User: The target is glutaredoxin from Ornithinimicrobiaceae.
Target sequence: MPRATLLTTTACHLCEDAHQELSRRAGCGELSLEVVAVESDEGRALVATHRPAMFPLVLLDGRPLGHGRLSRRRLDAALRSGKVR
Starting minibinder sequence: GEEEEARRELNIYISKAEEIAKKASPEIRESAREFLEDTRRLLRDRGPLKALKGAIVQFKALAANLQ

Folding the sequences together gives this model.
Amino acid sequence: MPRATLLTTTACHLCEDAHQELSRRAGCGELSLEVVAVESDEGRALVATHRPAMFPLVLLDGRPLGHGRLSRRRLDAALRSGKVR
Amino acid sequence: GEEEEARRELNIYISKAEEIAKKASPEIRESAREFLEDTRRLLRDRGPLKALKGAIVQFKALAANLQ
């Protein structure tokens, strides 16, 4: 099952929107979700590694899916690729 | 104190932010404009220090990537 990491900050509507959508997908069993605050030690490490221009940053299995507004199209495509056998 | 300083810093960033958003790639430009609107609302509603700090973190990330 793909692991999604959502790197968030406070006062961020795009982060809240992404969290809601990713939580919905996790509830359907499509992915597991980890939420990481940018202020945490792990969050600061992710910022140093990926240097996102906008939050949220979404990683799927450690690889950047995007930053800023979550693209449902990109998310669907990435999940479909992982499901194809 | 800390809250007043954070508000002053955010007001400075807001005055620059539309220029920064225009320089942003098309991928994040709309997200940046939504963030600006959220930040104006945060300042208008006198939001908590933690939220002000979060907004500053976002502006710093955006500025660092566009210079």

Advisor: Every structure here is a computer model of binder and target together, and every binding outcome is predicted rather than measured.

User: Does E30D+F35L push the binder's predicted affinity up or down?

Advisor: Neither direction, it seems, so the starting design stays. Both positions are on the binder's second helix, where E30 only grazes target R69 and F35 only grazes target M54. Their smaller replacements make no lasting contact. On the third helix, binder Q58 trades its hold on target A53, M54 and F55 for T9 and A11, apparently an even exchange.

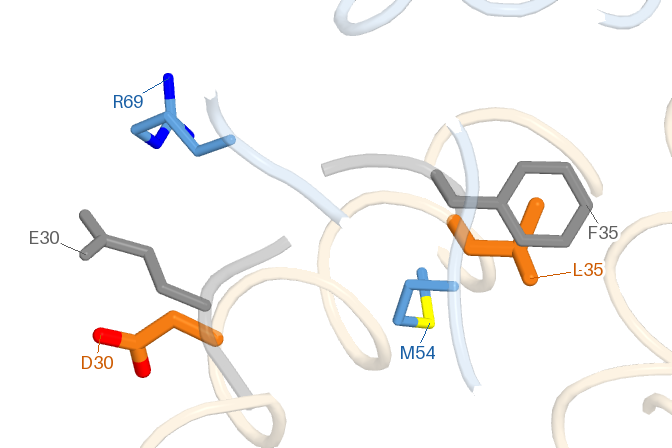
E30D and F35L near target M54 and R69, with old side chains in gray, new ones in orange and target residues in blue. In every panel, a dashed line is a polar contact in that particular model; a bond that most other predictions lack is treated as absent in the text.

User: Rate E27D+F35L+A51E: helps, hurts, or neutral?

Advisor: Neutral in the prediction, and the edits are dropped. The shorter D27 keeps the binder's salt bridge to target R74, and this time L35 rests against target M54. On the third helix, E51 gives up alanine's faint contact with target T10 and A11, while binder K50 and Q58 lose hydrogen bonds to the target. Gains and losses may cancel.

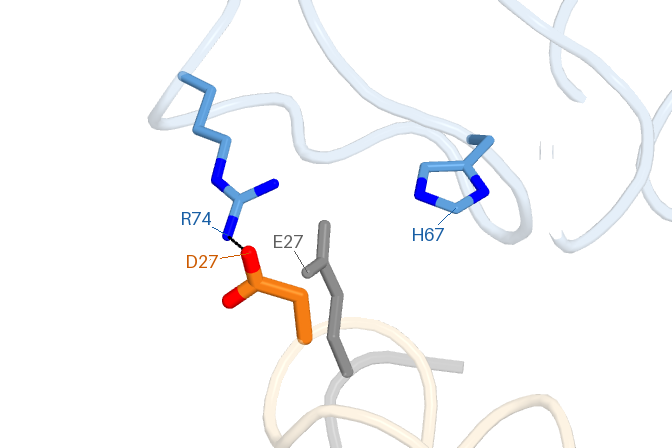
E27D with target H67 and R74.

User: Does E34K strengthen predicted binding to the target?

Advisor: No, modelled binding stays about the same, so it is not kept. E34, on the binder's second helix, forms a salt bridge with target R69. Lysine reverses the charge and finds no partner. That this costs so little suggests the bridge contributes little, as is common for charge pairs exposed to water.

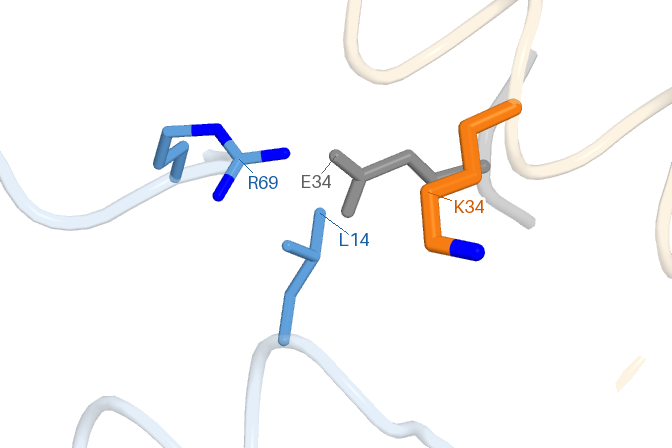
E34K with target L14 and R69.

User: Is L42Y predicted to improve on the best design so far?

Advisor: No, they are roughly equal, and the starting design stands. L42, further along the binder's second helix, has no stable contact with the target. The longer tyrosine just brushes target A11, probably too lightly to matter in this pose.

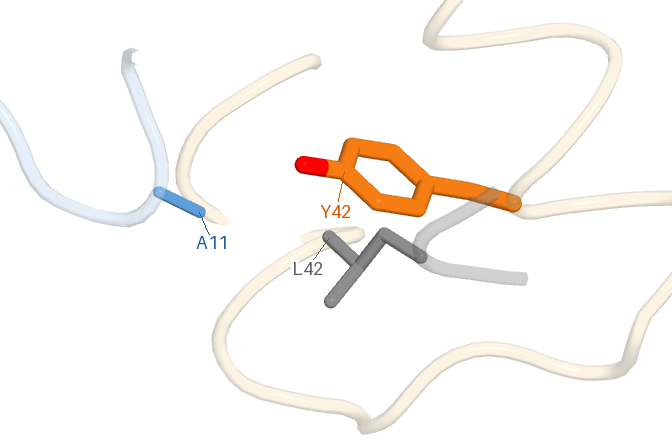
L42Y with target A11.

User: Is E34K+D38G+L42F worth pursuing for binding?

Advisor: No, it is predicted to bind worse and is set aside. The model cannot place it reliably, so its contacts are unknown. The edits remove binder E34's bridge to target R69 and D38's light touch on target H13. Since E34K alone is neutral, suspicion falls on the other edits or the combination. Glycine tends to destabilize helices, which is one possible cause.

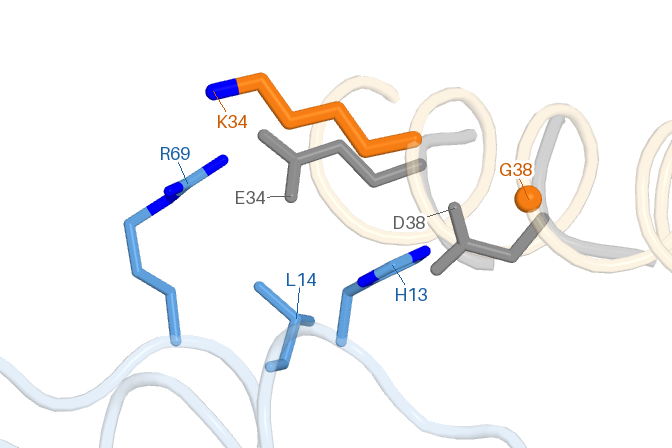
E34K and D38G near target H13, L14 and R69, with the variant laid onto the earlier design's pose.

User: Tell me plainly whether E30D+A55R+L62M helps or harms binding.

Advisor: It harms predicted binding and is not kept. Again the pose is too uncertain to interpret. Beforehand, L62 on the binder's third helix lies against target A53 and M54, with a backbone hydrogen bond to A53, while binder A55 has no lasting contact. A bulky arginine might crowd the interface, or flexible methionine might fit less snugly, but no single edit can be blamed.

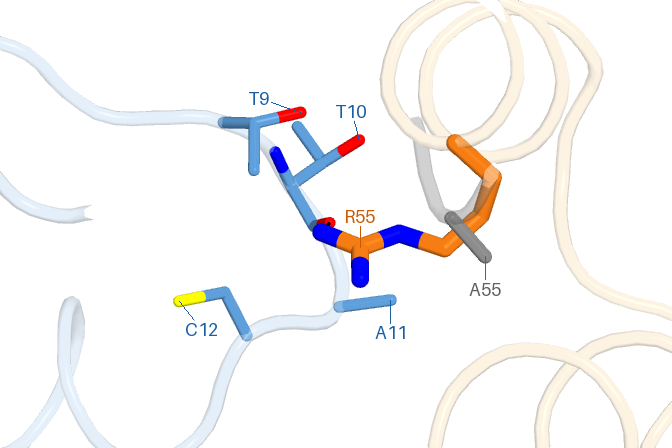
A55R with target T9, T10, A11 and C12.

User: Does D38E+L42I+L62I move predicted affinity up or down?

Advisor: Up, and this candidate becomes the best design so far. Binder I62 keeps the backbone hydrogen bond to target A53 and the nonpolar contact with M54, though it no longer leans on A53. Neither E38 nor I42 holds the target steadily. Binder Q58 and N65 even lose hydrogen bonds, to the backbone of target A53 and R51 respectively. The contacts do not explain the gain.

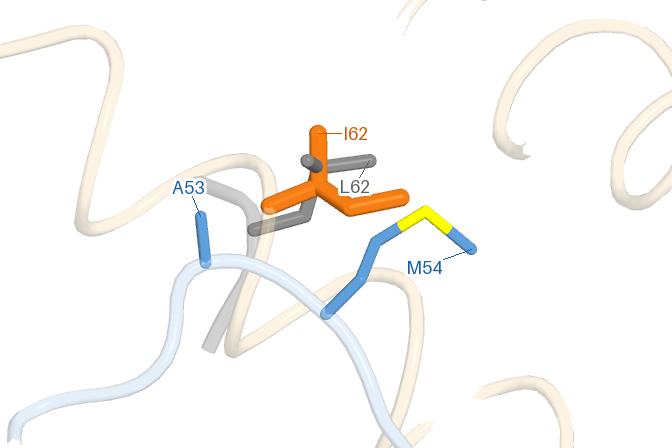
L62I with target A53 and M54.

User: How does E27H+A32L+Q58K rate: helpful, harmful or neutral?

Advisor: Very harmful to predicted binding, with no trustworthy pose, so it is discarded. In the best design so far, binder E27 hydrogen-bonds to target H67, and A32 skims target M54. Binder Q58 lies against target M54 and F55 and hydrogen-bonds to the F55 backbone. Lysine would put a charge beside those nonpolar side chains and cannot accept a hydrogen bond as glutamine can. That is a plausible cause, though the other edits may contribute.

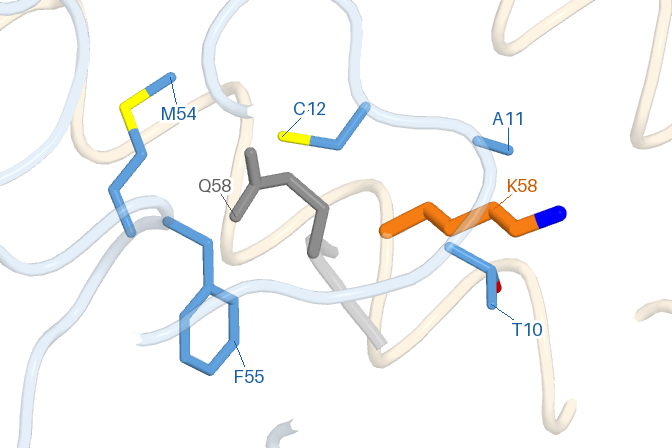
Q58K with target T10, A11, C12, M54 and F55.

User: Does L36I strengthen binding in the model?

Advisor: Yes, predicted binding strengthens, and the edit is carried forward. Position 36 is on the binder's second helix, and neither leucine nor isoleucine there has a stable target contact. The effect may be indirect, perhaps through how the binder's helices settle together, but the contacts offer no explanation.

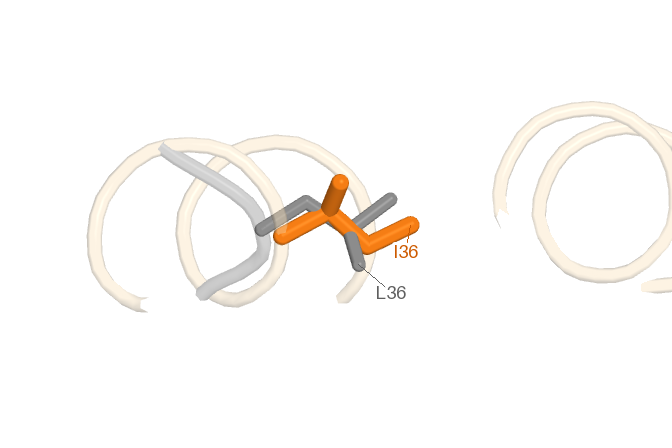
L36I, with no target residue close enough to be drawn.

User: Is I42Y+I56R predicted to be an improvement on the best design so far?

Advisor: Yes, a large improvement, and both edits are kept. The binder shifts its pose. Where I42 made no contact, Y42 lays its broad ring against target A11, C12 and H13. Binder E38 now rests on target C12 and hydrogen-bonds to the backbone of H13 and L14. These residues begin a target helix, where exposed backbone NH groups suit a carboxylate. In exchange, binder I28 leaves target A53 and M54, and binder E34 loses its bridge to R69.

Position 56, on the binder's third helix, has no lasting target contact before or after. Still, tyrosine cannot take sole credit: it is neutral in the starting design, so it may need R56 or the edits kept since then.

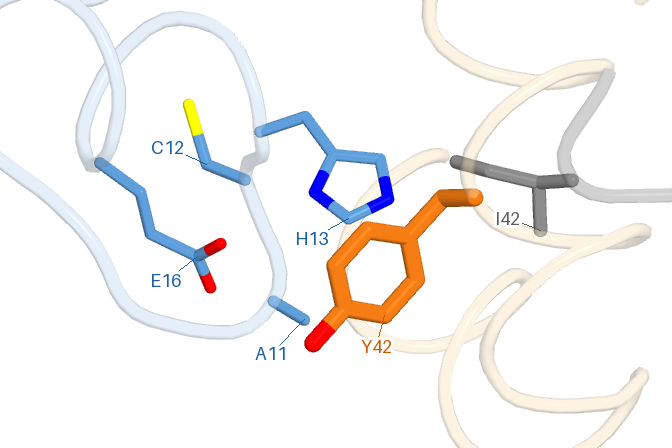
I42Y near target A11, C12, H13 and E16, with the old binder laid onto the new pose.

User: Is the E34Y candidate worth pursuing?

Advisor: No, it is predicted to bind far worse and is dropped. In the shifted pose, binder E34 lies against target M54. Tyrosine keeps that contact, and also reaches target L14 and hydrogen-bonds to its backbone. But binder E38 loses its own bond to that backbone, along with its contact with C12 and L14. The ring seems to displace a more valuable neighbor, and new hydrogen bonds elsewhere, including one from E38 to target H13, do not compensate.

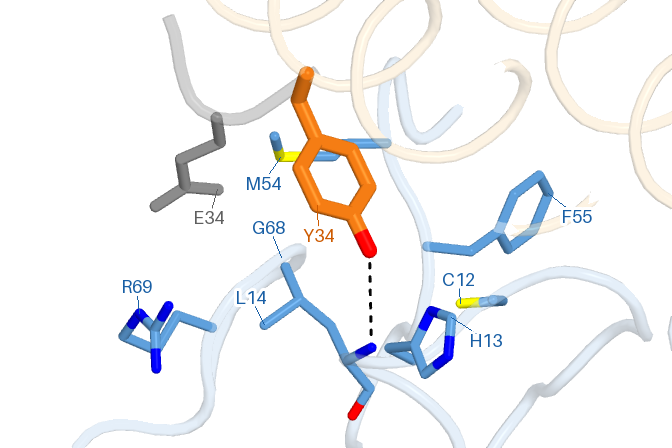
E34Y with target C12, H13, L14, M54, F55, G68 and R69.

User: Plainly, does Y42Q+R46V help or harm binding?

Advisor: It harms predicted binding badly, so neither edit stays. Binder Q42 touches and hydrogen-bonds to target H13 but does not cover A11 and C12 as tyrosine does. On the same helix, V46 cannot make R46's salt bridge with target E16. Binder E38 also loses its grip on target C12 and H13. The ring and the charge go together, so their shares cannot be separated.

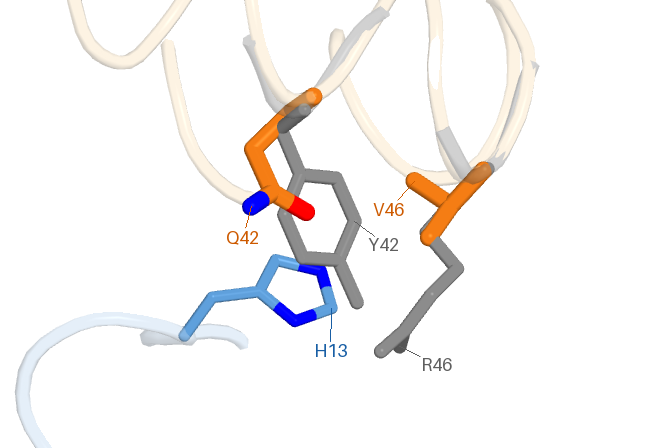
Y42Q and R46V near target H13, with the old binder laid onto the new pose.

User: Which way does Q67N push predicted affinity?

Advisor: Neither way, it seems, and it is not adopted. This is the binder's last residue, in a loop, and neither amide side chain engages the target. Binder A61 slips off target A53 at no evident cost.

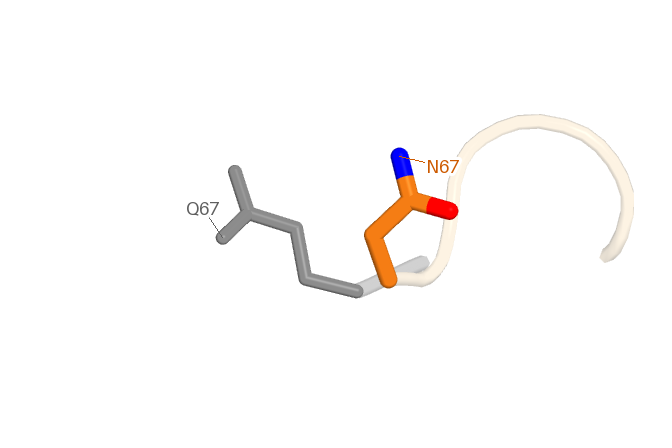
Q67N, with no target residue near enough to be shown.

User: Rate Q58M+A61W+I62E: helps, hurts, or neutral?

Advisor: It hurts predicted binding severely and is rejected. All three edits are on the binder's third helix. M58 keeps contact with target M54 but loses F55, and has no amide to bond with that backbone. W61 reaches target V47 and F55 in place of A53. The charged E62 loses isoleucine's contact with target M54 and the backbone bond to A53. Binder V57 also comes off target T9 and F55. Together, the edits probably spoil the helix's close fit along this loop.

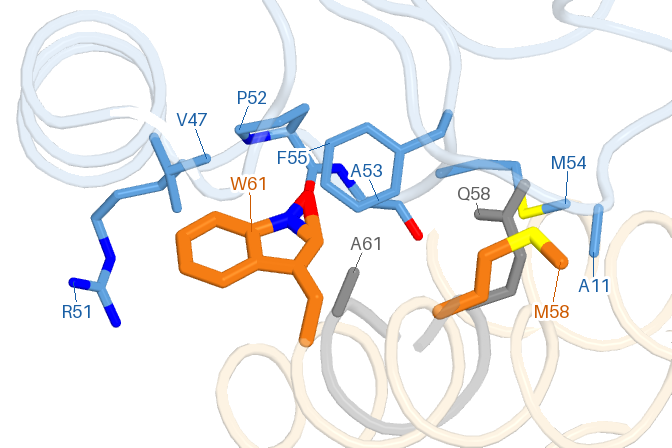
A61W and Q58M with target A11, V47, R51, P52, A53, M54 and F55.

User: Does R41Q+Y42H+A61E strengthen predicted binding?

Advisor: No, it becomes far weaker in the model, and the edits are dropped. The pose shifts. Binder R41 lies against target H13 and forms a salt bridge with D17, whereas neutral Q41 hydrogen-bonds to target R69 instead. The smaller ring of H42 reaches only H13, and binder E61 moves from target A53 to nonpolar F55. Binder E38 again loses C12 and H13, which suggests its placement depends on its neighbors.

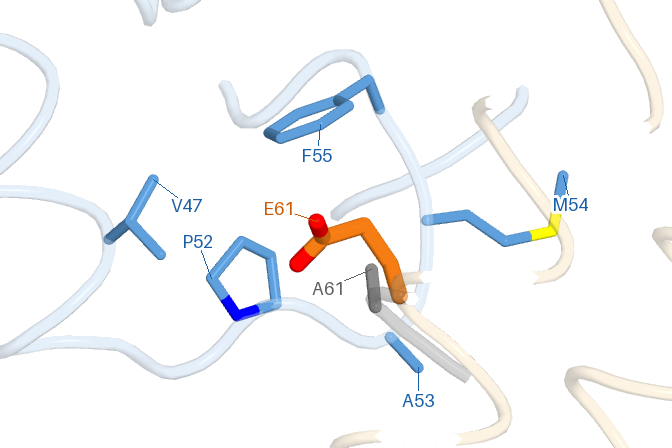
A61E with target V47, P52, A53, M54 and F55.

User: Is Y42T+Q58N predicted to improve on the best design so far?

Advisor: No, it is a step backward and is not kept. Binder T42 touches target A11 but not C12 or H13. N58 preserves the hydrogen bond to the backbone of target F55 and the contact with M54, but no longer rests against F55. Binder I62 loses its backbone bond to target A53, while E38 gains contact with M54. Both replacements are shorter, so reduced reach is a likely cause.

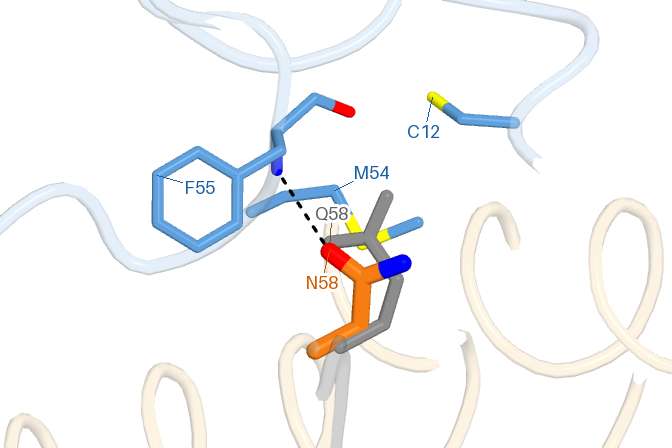
Q58N with target C12, M54 and F55.

User: Is E37L+K53M worth pursuing for binding?

Advisor: Not for binding, which is predicted to be about unchanged, so it is left out. Position 37, on the binder's second helix, has no stable target contact either way. On the third helix, binder K53 grazes target T10 and M53 grazes A11. Nonpolar side chains probably gain little when they have so little to lie against.

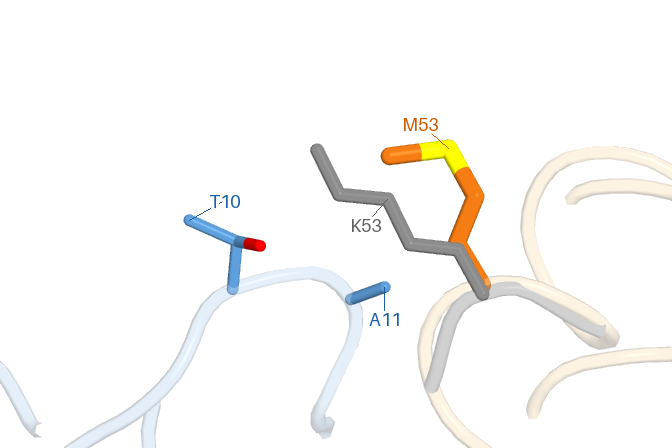
K53M with target T10 and A11.

User: Which design is best overall, and what does this target want from a binder?

Advisor: The best carries L36I+D38E+L42Y+I56R+L62I. It is predicted to bind far better than the start, and its modelled interface is confident.
Final sequence: GEEEEARRELNIYISKAEEIAKKASPEIRESAREFIEETRRYLRDRGPLKALKGARVQFKAIAANLQ

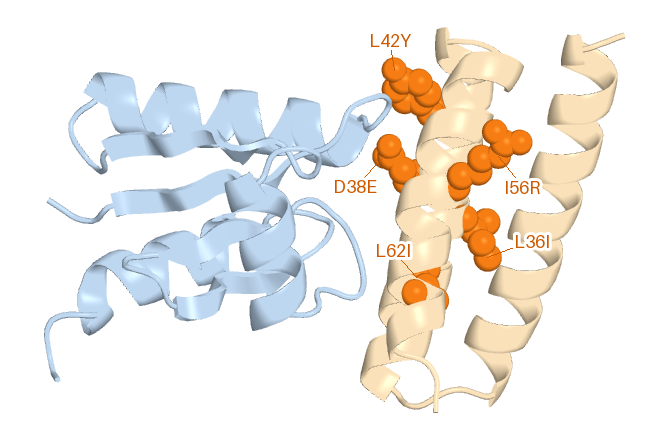
The whole final complex, with the target in pale blue, the binder in pale orange and side chains that differ from the start as orange spheres.

The predictions favor a binder that holds two patches. Its second helix covers target A11 through D17, with a broad aromatic ring at binder position 42 and a glutamate at 38 to meet the backbone of target H13 and L14. Binder R41 and R46 pair with target D17 and E16, and D45 hydrogen-bonds to H13.

The third helix follows target R51 through F55. Here the models favor a glutamine at binder position 58, long enough to lie against target M54 and F55 while bonding to the backbone, a small residue at 61 and a branched nonpolar one at 62. Binder V57 rests on target T9 and F55, and N65 bonds to the backbone of target R51. Binder I36 and R56 are worth retaining despite lacking direct contacts.

The predictions argue against a bulky ring at binder position 34, smaller residues at 42, loss of the arginines at 41 and 46, and added charge or bulk at 58, 61 and 62. Only the first warning rests on an isolated edit; the rest are inferred from combinations.